# Side-chain substitutions in a minibinder against an HPt domain protein

The target is an HPt domain-containing protein from a Candidatus Melainabacteria bacterium, and this sequence may be just one domain of it. The site is mostly helical, with exposed hydrophobic side chains bordered by charged ones.

Target sequence: MPMPDDDANNPEYDEALEEVLKTLRADYLNELPDRLAEMNGHVEKAMSNKENPVEWLKEAHTIAHRLAGTAGSYGFAGLSRAAAELDQYLKKLLKTDEDAGPVANRLNWQTLAELVEGMNKAVPSQQTEL

Starting binder, 80 residues: SEIEELIEEVEEVADEIEELLKRAEDASSSEIRKLRDLKERLVRMIRSSGSPSRSDLRRALRALRRARRIAESWAGALNP

In silico complex, binder last:
């Protein structure tokens, strides 16, 4: 038993938050496979269209950015960190203007693939563990 | 007093959450409603207490700050 006065008698404030967080986390997890499949699809299209990857990479970036910003708030720190790495890579790549040369020439496809795999492997363990 | 300062901060964070929820582009209507209801419940619990303790205020504030982080993630991350 945890210390009785600290944990066993948690005030209504903590219980109200945890009740809502539980519901929000469940909804997030339910939608997550679709978000990841969408992101992965955009990256696959970029890899299949290497001479014109920019618009596909922008779509993937949008998803990674959202996950990086939201996953940690639901307690999915691993996903948040992996998404942040991909987000930062794509932000830097896409922010460098087109005058510096085509994105496809500056893009490291091996690095992109590793970042995407890192994100996919960071799928919350809550689906199988807790 | 510290109690008054904590009450003021509870109100301030609650107001910030409401402004963020108005801009929540990355959340469904159901998610927004749930977080708004939580925010309103937390504030109501403090206001109905009559004499809230420091511990109650700190717990409410902690819960509100966690809710604020979620609302921030829905509003496009005003954060650094």
């Amino acid at each position: 038993m945890p210390m009785p006065d600290d944990d066993a008698n948690n005030p209504e404030y903590d219980e109200a938050l945890e009740e809502v967080l539980k519901t929000l986390r469940a909804d997030y997890l339910n939608e997550l496979p679709d978000r990841l499949a969408e992101m992965n699809g955009h990256v696959e299209k970029a890899m299949s269209n290497k001479e014109n990857p920019v618009e596909w990479l922008k779509e993937a970036h949008t998803i990674a950015h959202r996950l990086a910003g939201t996953a940690g708030s639901y307690g999915f720190a691993g996903l948040s960190r992996a998404a942040a790495e991909l987000d930062q890579y794509l932000k830097k790549l896409l922010k460098t203007d087109e005058d510096a040369g085509p994105v496809a020439n500056r893009l490291n496809w091996q690095t992109l693939a590793e970042l995407v795999e890192g994100m996919n492997k960071a799928v919350p363990s809550q689906q199988t563990e807790l | 007093s510290e109690i008054e300062e904590l009450i003021e901060e509870v109100e301030e964070v609650a107001d910030e959450i409401e402004e963020l929820l108005k801009r929540a582009e990355d959340a469904s209507s159901s998610e927004i409603r749930k977080l708004r209801d939580l925010k309103e419940r937390l504030v109501r619990m403090i206001r109905s207490s009559g004499s809230p303790s420091r511990s109650d205020l700190r717990r409410a504030l902690r819960a509100l700050r966690r809710a604020r982080r979620i609302a921030e993630s829905w509003a496009g991350a005003l954060n650094p």

The binder's second and third helices supply most of the starting interface. They cover a stripe of target residues, Y13, A16, L17, V20 and L24, and form salt bridges to the target's D14, E18, E19 and D27. The target's R66 and T70 are also contacted.

All structures and binding outcomes here are computational estimates, and none has been measured. Substitutions always refer to the binder. Each design is built on and compared with the baseline, meaning the best design so far.

## S28F

S28F, in the loop between helices 1 and 2, ranks higher than the starting design. Serine makes no lasting contact, whereas phenylalanine lies against the target's R66 and T70. An aromatic face suits arginine's flat guanidinium group and threonine's methyl, which may explain the gain.

The binder's C-terminal end also engages, with G76, A77 and P80 meeting the target's H65, R66 and H61, respectively. Binder R66 loses its salt bridge to target E18, and binder S73 leaves target T70. S28F enters the baseline.

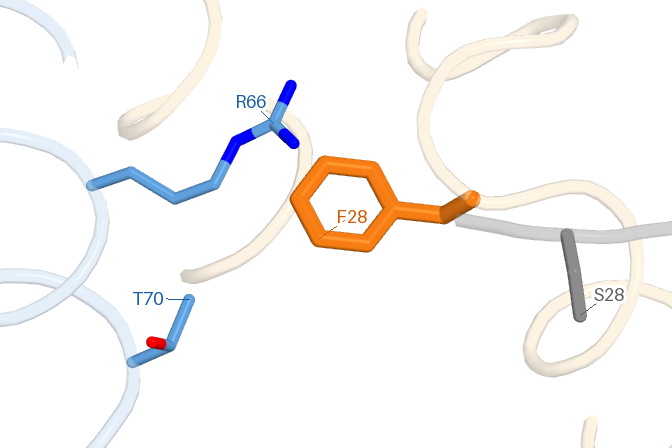
S28F beside target R66 and T70, with the old side chain in gray, the new one in orange and target residues in blue. Each close-up shows one of several predicted models, with close polar atoms joined by dashes; some don't hold up in repeat predictions, and the text doesn't count them.

## F28M and A60K

With F28M and A60K, predicted binding is far weaker. The complex cannot be modelled reliably, so only the old contacts offer clues. Methionine removes the ring lying on target R66 and T70, while lysine puts a long, charged chain where a small helix 3 alanine meets target Y13. Either could be responsible.

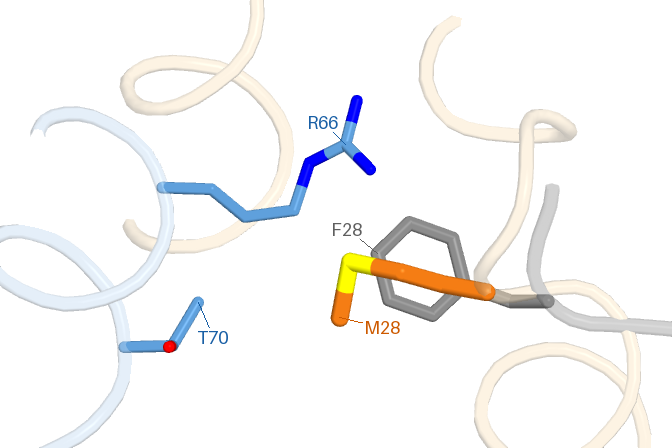
F28M with target R66 and T70.

## K34Q and R41N

The design carrying K34Q and R41N, both in helix 2, ranks far lower. Q34 still touches target L24 but loses lysine's contact with T23 and salt bridge to D27. N41 only grazes target A16, giving up arginine's hydrogen bond to that backbone and its salt bridge to E19. Losing both positive charges along this acidic edge is a plausible cause, even though binder R66 regains target E18.

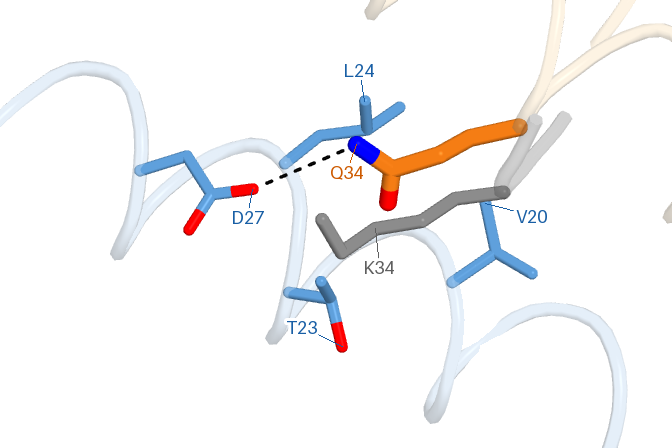
K34Q with target V20, T23, L24 and D27.

## A63V

A63V makes a poorer predicted binder. In helix 3, alanine touches target L17, and valine reaches Y13 as well, while binder D56 loses a hydrogen bond to target N10. More contact is not automatically useful: a β-branched side chain may crowd this spot, and valine favors helices less than alanine does.

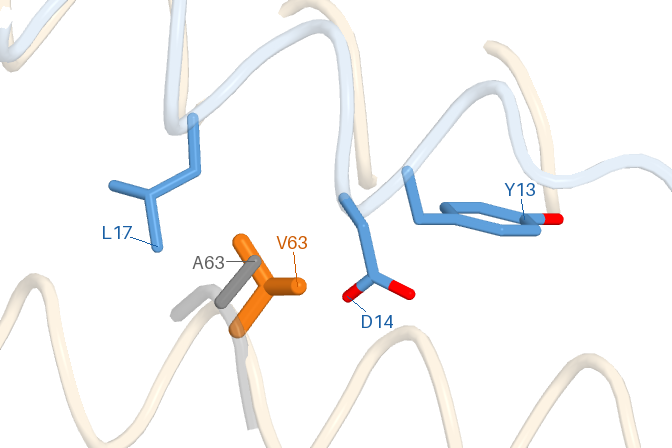
A63V with target Y13, D14 and L17.

## M45F

M45F is expected to reduce affinity sharply. Methionine in helix 2 rests against target E12 and Y13, and the variant has no dependable binding geometry. Both residues are hydrophobic, but a rigid ring may be unable to follow a surface that a flexible chain fits.

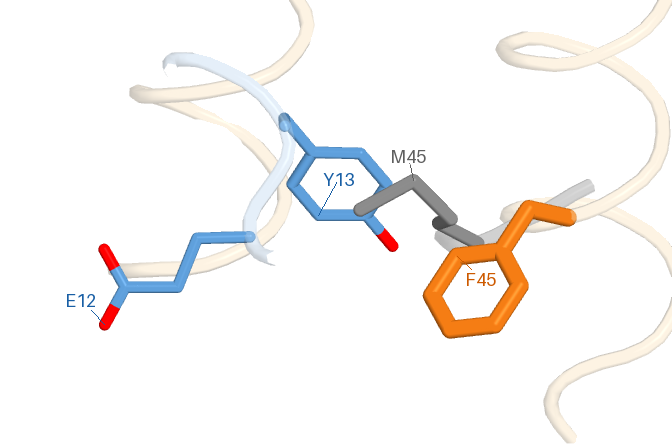
M45F with target E12 and Y13.

## R41H

R41H is inferior by the score. Histidine hardly reaches target A16 and keeps neither arginine's backbone hydrogen bond there nor its salt bridge to E19. Elsewhere, binder R66 regains target E18 and binder D56 loses target N10. This substitution isolates position 41 and suggests that arginine's length and charge matter, since histidine is shorter and mostly neutral.

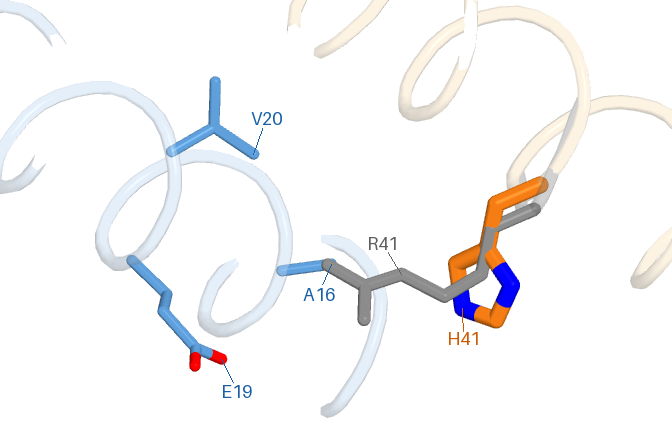
R41H with target A16, E19 and V20.

## I46H

Predicted binding is much weaker with I46H. The helix 2 isoleucine is part of the cluster around target Y13, and its replacement leaves the binder's placement uncertain. Burying a polar imidazole in this hydrophobic spot is probably costly.

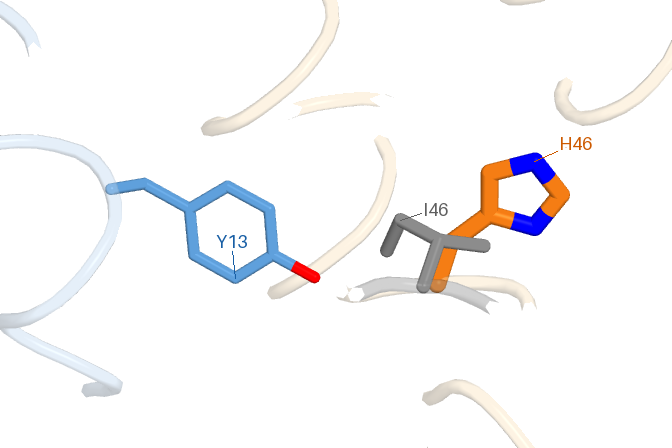
I46H with target Y13.

## L38I and I70N

Together, L38I and I70N rank far lower, and no trustworthy complex emerges. L38 in helix 2 spans target A16, L17 and V20, while I70 in helix 3 brushes target L21, S73 and Y74. Isoleucine moves the branch point toward the backbone, and asparagine adds polarity beside hydrophobic residues. Either might disturb the interface or the binder's own core.

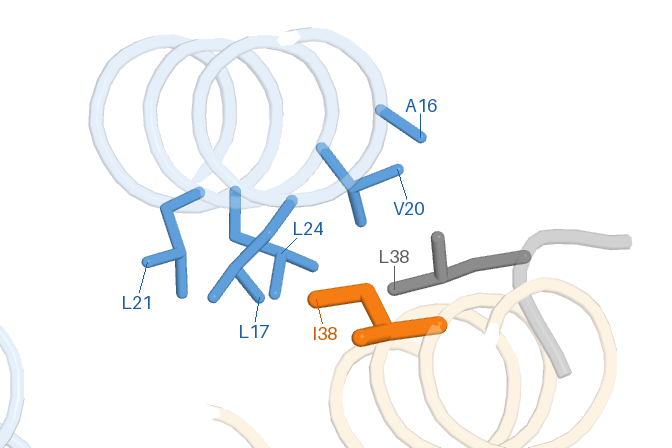
L38I with target A16, L17, V20, L21 and L24.

## L35F and R41Q

L35F with R41Q gives a much poorer predicted binder. The prediction settles on no clear arrangement. L35 in helix 2 only skims target L24, but a larger ring need not fit there, and glutamine cannot reproduce arginine's salt bridge to target E19. Their separate effects are unknown.

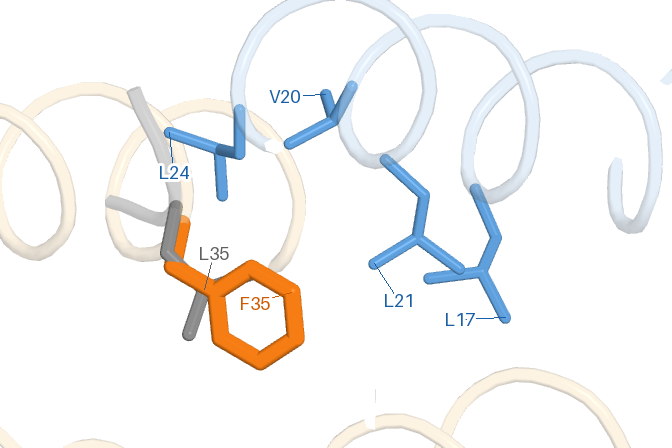
L35F with target L17, V20, L21 and L24.

## R41F and R59L

The pair R41F and R59L is expected to reduce affinity greatly. There is no reliable model of the new contacts. In the baseline, R59 in helix 3 lies along target Y13, forms a salt bridge with D14 and hydrogen-bonds to the D7 backbone. R41 similarly holds target E19 and the A16 backbone. Hydrophobic replacements can supply none of these polar interactions, which probably contributes.

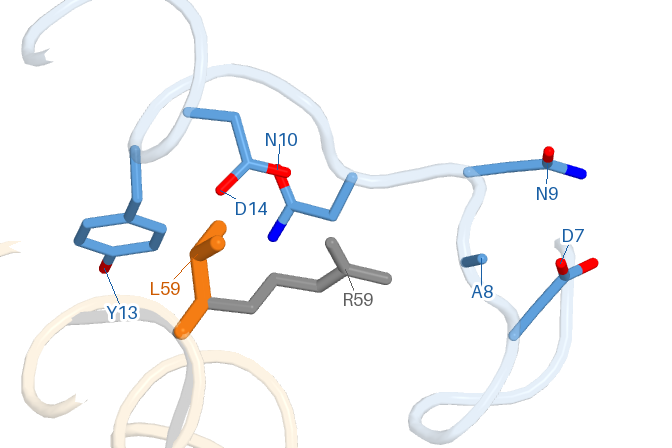
R59L, with the variant laid onto the earlier design's pose, beside target D7, A8, N9, N10, Y13 and D14.

## R66S

R66S leaves predicted binding about the same. Both arginine and serine at this helix 3 position touch target L17, and the baseline already lacks the salt bridge to target E18. This arginine therefore seems dispensable here. The baseline is unchanged.

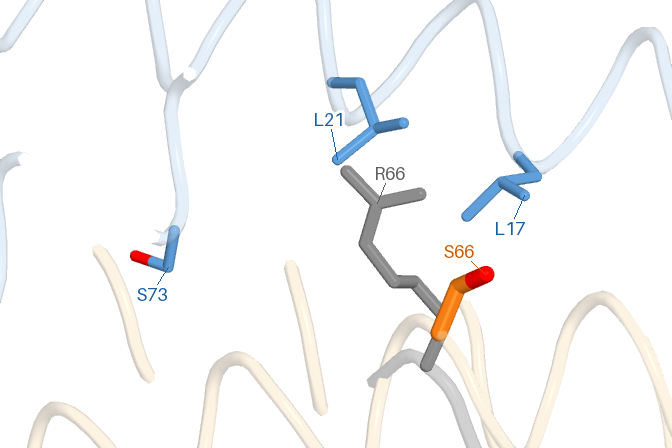
R66S with target L17, L21 and S73.

## S30D

S30D ranks about level with the baseline. Neither side chain at this helix 2 position holds a contact with the target, consistent with the small effect. Binder R66 regains target E18 and binder P80 leaves target T62, with no clear net benefit. S30 stays.

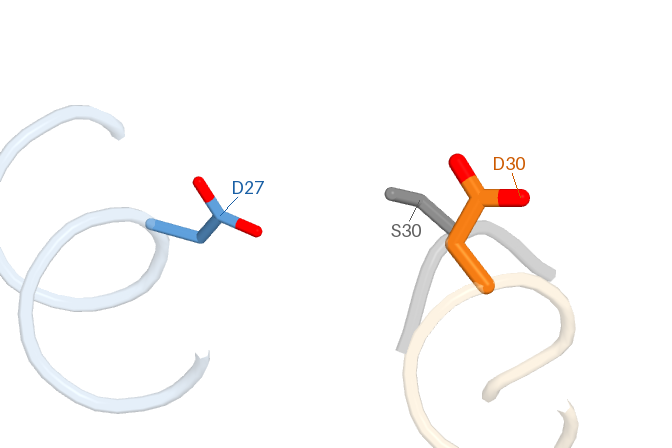
S30D with target D27.

## A27G and R69E

The combination of A27G and R69E is superior by the score. A27, at the end of helix 1, barely reaches target R66, whereas G27 forms a backbone hydrogen bond to it, perhaps because glycine allows a closer approach. Position 69 in helix 3 has no persistent target contact before or after, and binder P80 loses target H61 and T62. The new bond may help, but neither substitution can be credited alone. Both join the baseline.

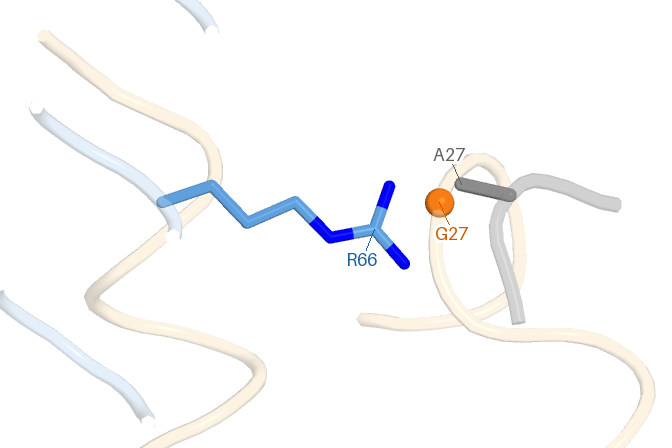
A27G with target R66.

## M45S

M45S ranks lower. Serine keeps contact with target Y13 and adds a hydrogen bond to it, but no longer reaches E12. Binder I46 also loses target Y13, and binder R41 loses target A16 and E19, although binder I70 gains target L21. Taken with M45F, this suggests the position needs both methionine's reach and its flexibility.

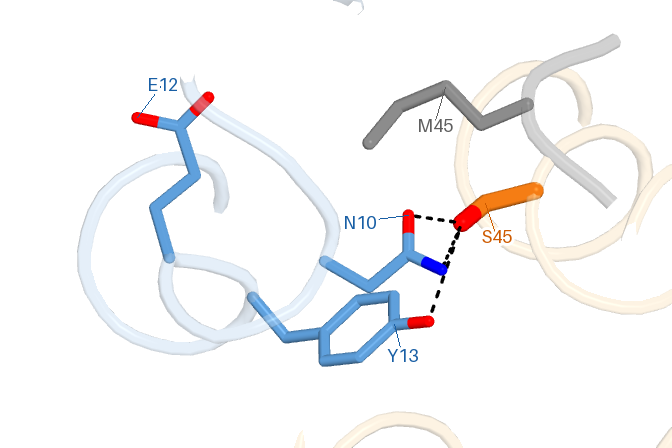
M45S with target N10, E12 and Y13.

## D56E and W74Y

Predicted binding is stronger with D56E and W74Y, both in helix 3. D56 hydrogen-bonds to target N10 and touches Y13. The longer E56 lies against both and hydrogen-bonds to Y13 instead. Binder Y74 trades tryptophan's contact with target L24 for contacts with target T70 and Y74, keeping a hydrogen bond to that tyrosine.

Binder L35 and I70 now settle against target L24 and L21, and a backbone hydrogen bond to target R66 comes from binder L78 instead of G27. The smaller ring may allow closer seating, but the glutamate could equally contribute. Both substitutions are carried forward.

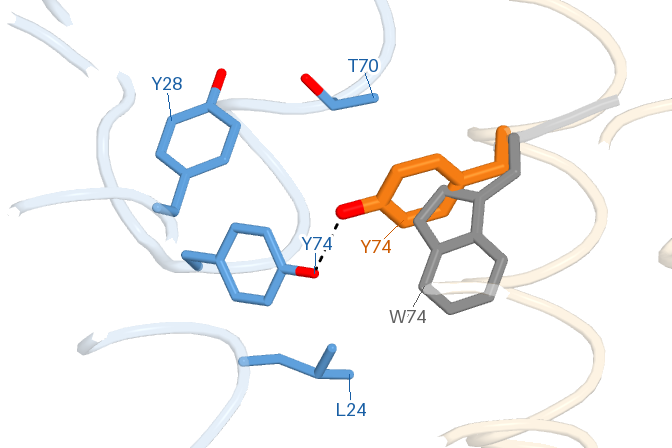
W74Y with target L24, Y28, T70 and Y74.

## S51N

S51N makes no appreciable difference to the ranking. The position lies in the loop between helices 2 and 3, where neither residue engages the target, so a polar swap probably has little to disturb. The baseline keeps serine.

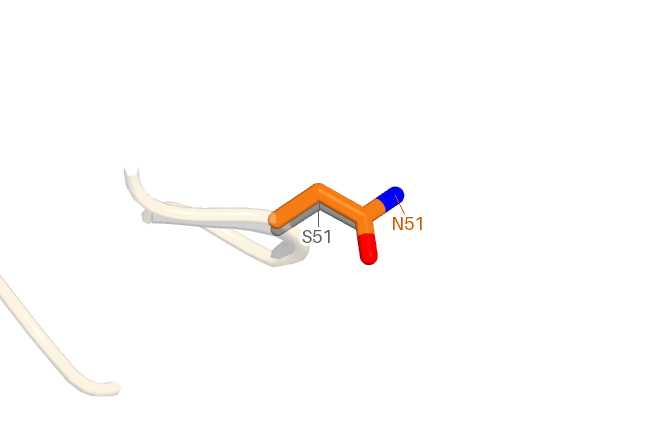
S51N, with no target residue close enough to be drawn.

## K34L and A63V

K34L combined with A63V is inferior by the score. Leucine preserves the contacts with target T23 and L24 but loses the salt bridge to D27. V63 spreads from target L17 onto Y13 and D14. Because A63V already ranks lower by itself on an earlier baseline, this result does not establish the cost of K34L.

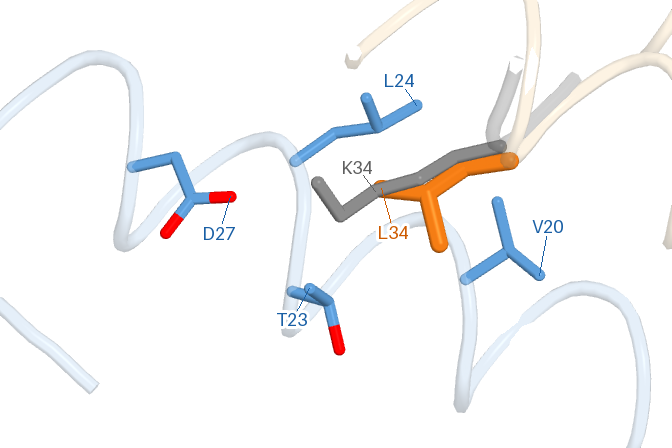
K34L with target V20, T23, L24 and D27.

## K34L and A77N

Pairing K34L with A77N makes a far poorer predicted binder. L34 again touches target T23 and L24 without the D27 salt bridge. Near the end of helix 3, A77 sits against target R66 and G69. Asparagine keeps G69 but loses R66, and it hydrogen-bonds to target H65 while binder G76 loses its backbone bond to that residue. The larger side chain may displace the helix end, though its effect is not isolated.

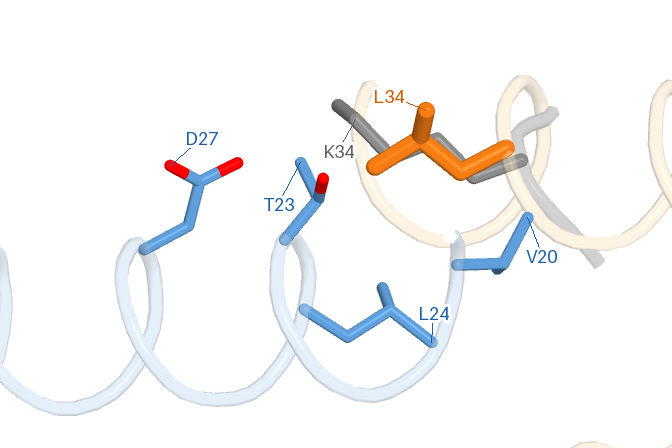
K34L next to target V20, T23, L24 and D27.

## The resulting binder

The best design is the baseline established by D56E and W74Y, which also carries A27G, S28F and R69E. It ranks far higher than the start, and its interface is predicted with confidence.

Final sequence: SEIEELIEEVEEVADEIEELLKRAEDGFSSEIRKLRDLKERLVRMIRSSGSPSRSELRRALRALRRAREIAESYAGALNP

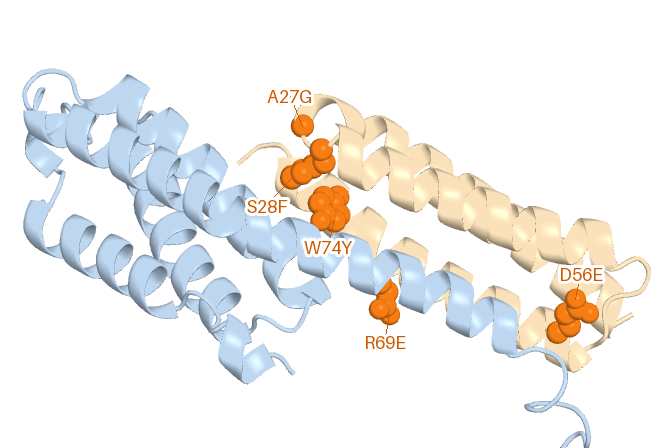
The final complex, with the target in pale blue, the binder in pale orange and side chains that differ from the start as orange spheres.

## What this target wants from a binder

The predictions favor a closely fitted hydrophobic center. Binder L42, M45, I46 and A60 surround target Y13, while L35, L38, A63 and I70 cover the stripe from target A16 to L24. Position 45 does best with flexible methionine, 46 with hydrophobic isoleucine and 63 with small alanine.

Along the acidic edge, they favor long, positive side chains: binder R41 for target E19, K34 for D27 and R59 for D14. Only R41 is supported by a single substitution.

Near target R66 and T70, the predictions favor an aromatic residue at binder position 28. The best design also places binder Y74 against target T70 and Y74, A77 against target G69, and E56 against target N10 and Y13, though these choices are tested only in pairs. The binder's C-terminal backbone hydrogen-bonds to target H65 and R66. Binder positions 30, 51 and 66 tolerate the polar swaps tried.

The predictions argue against crowding target Y13, shrinking or polarizing the hydrophobic residues around it, and removing the positive charges that face the acidic edge. An added contact or hydrogen bond need not make up for a disturbed fit.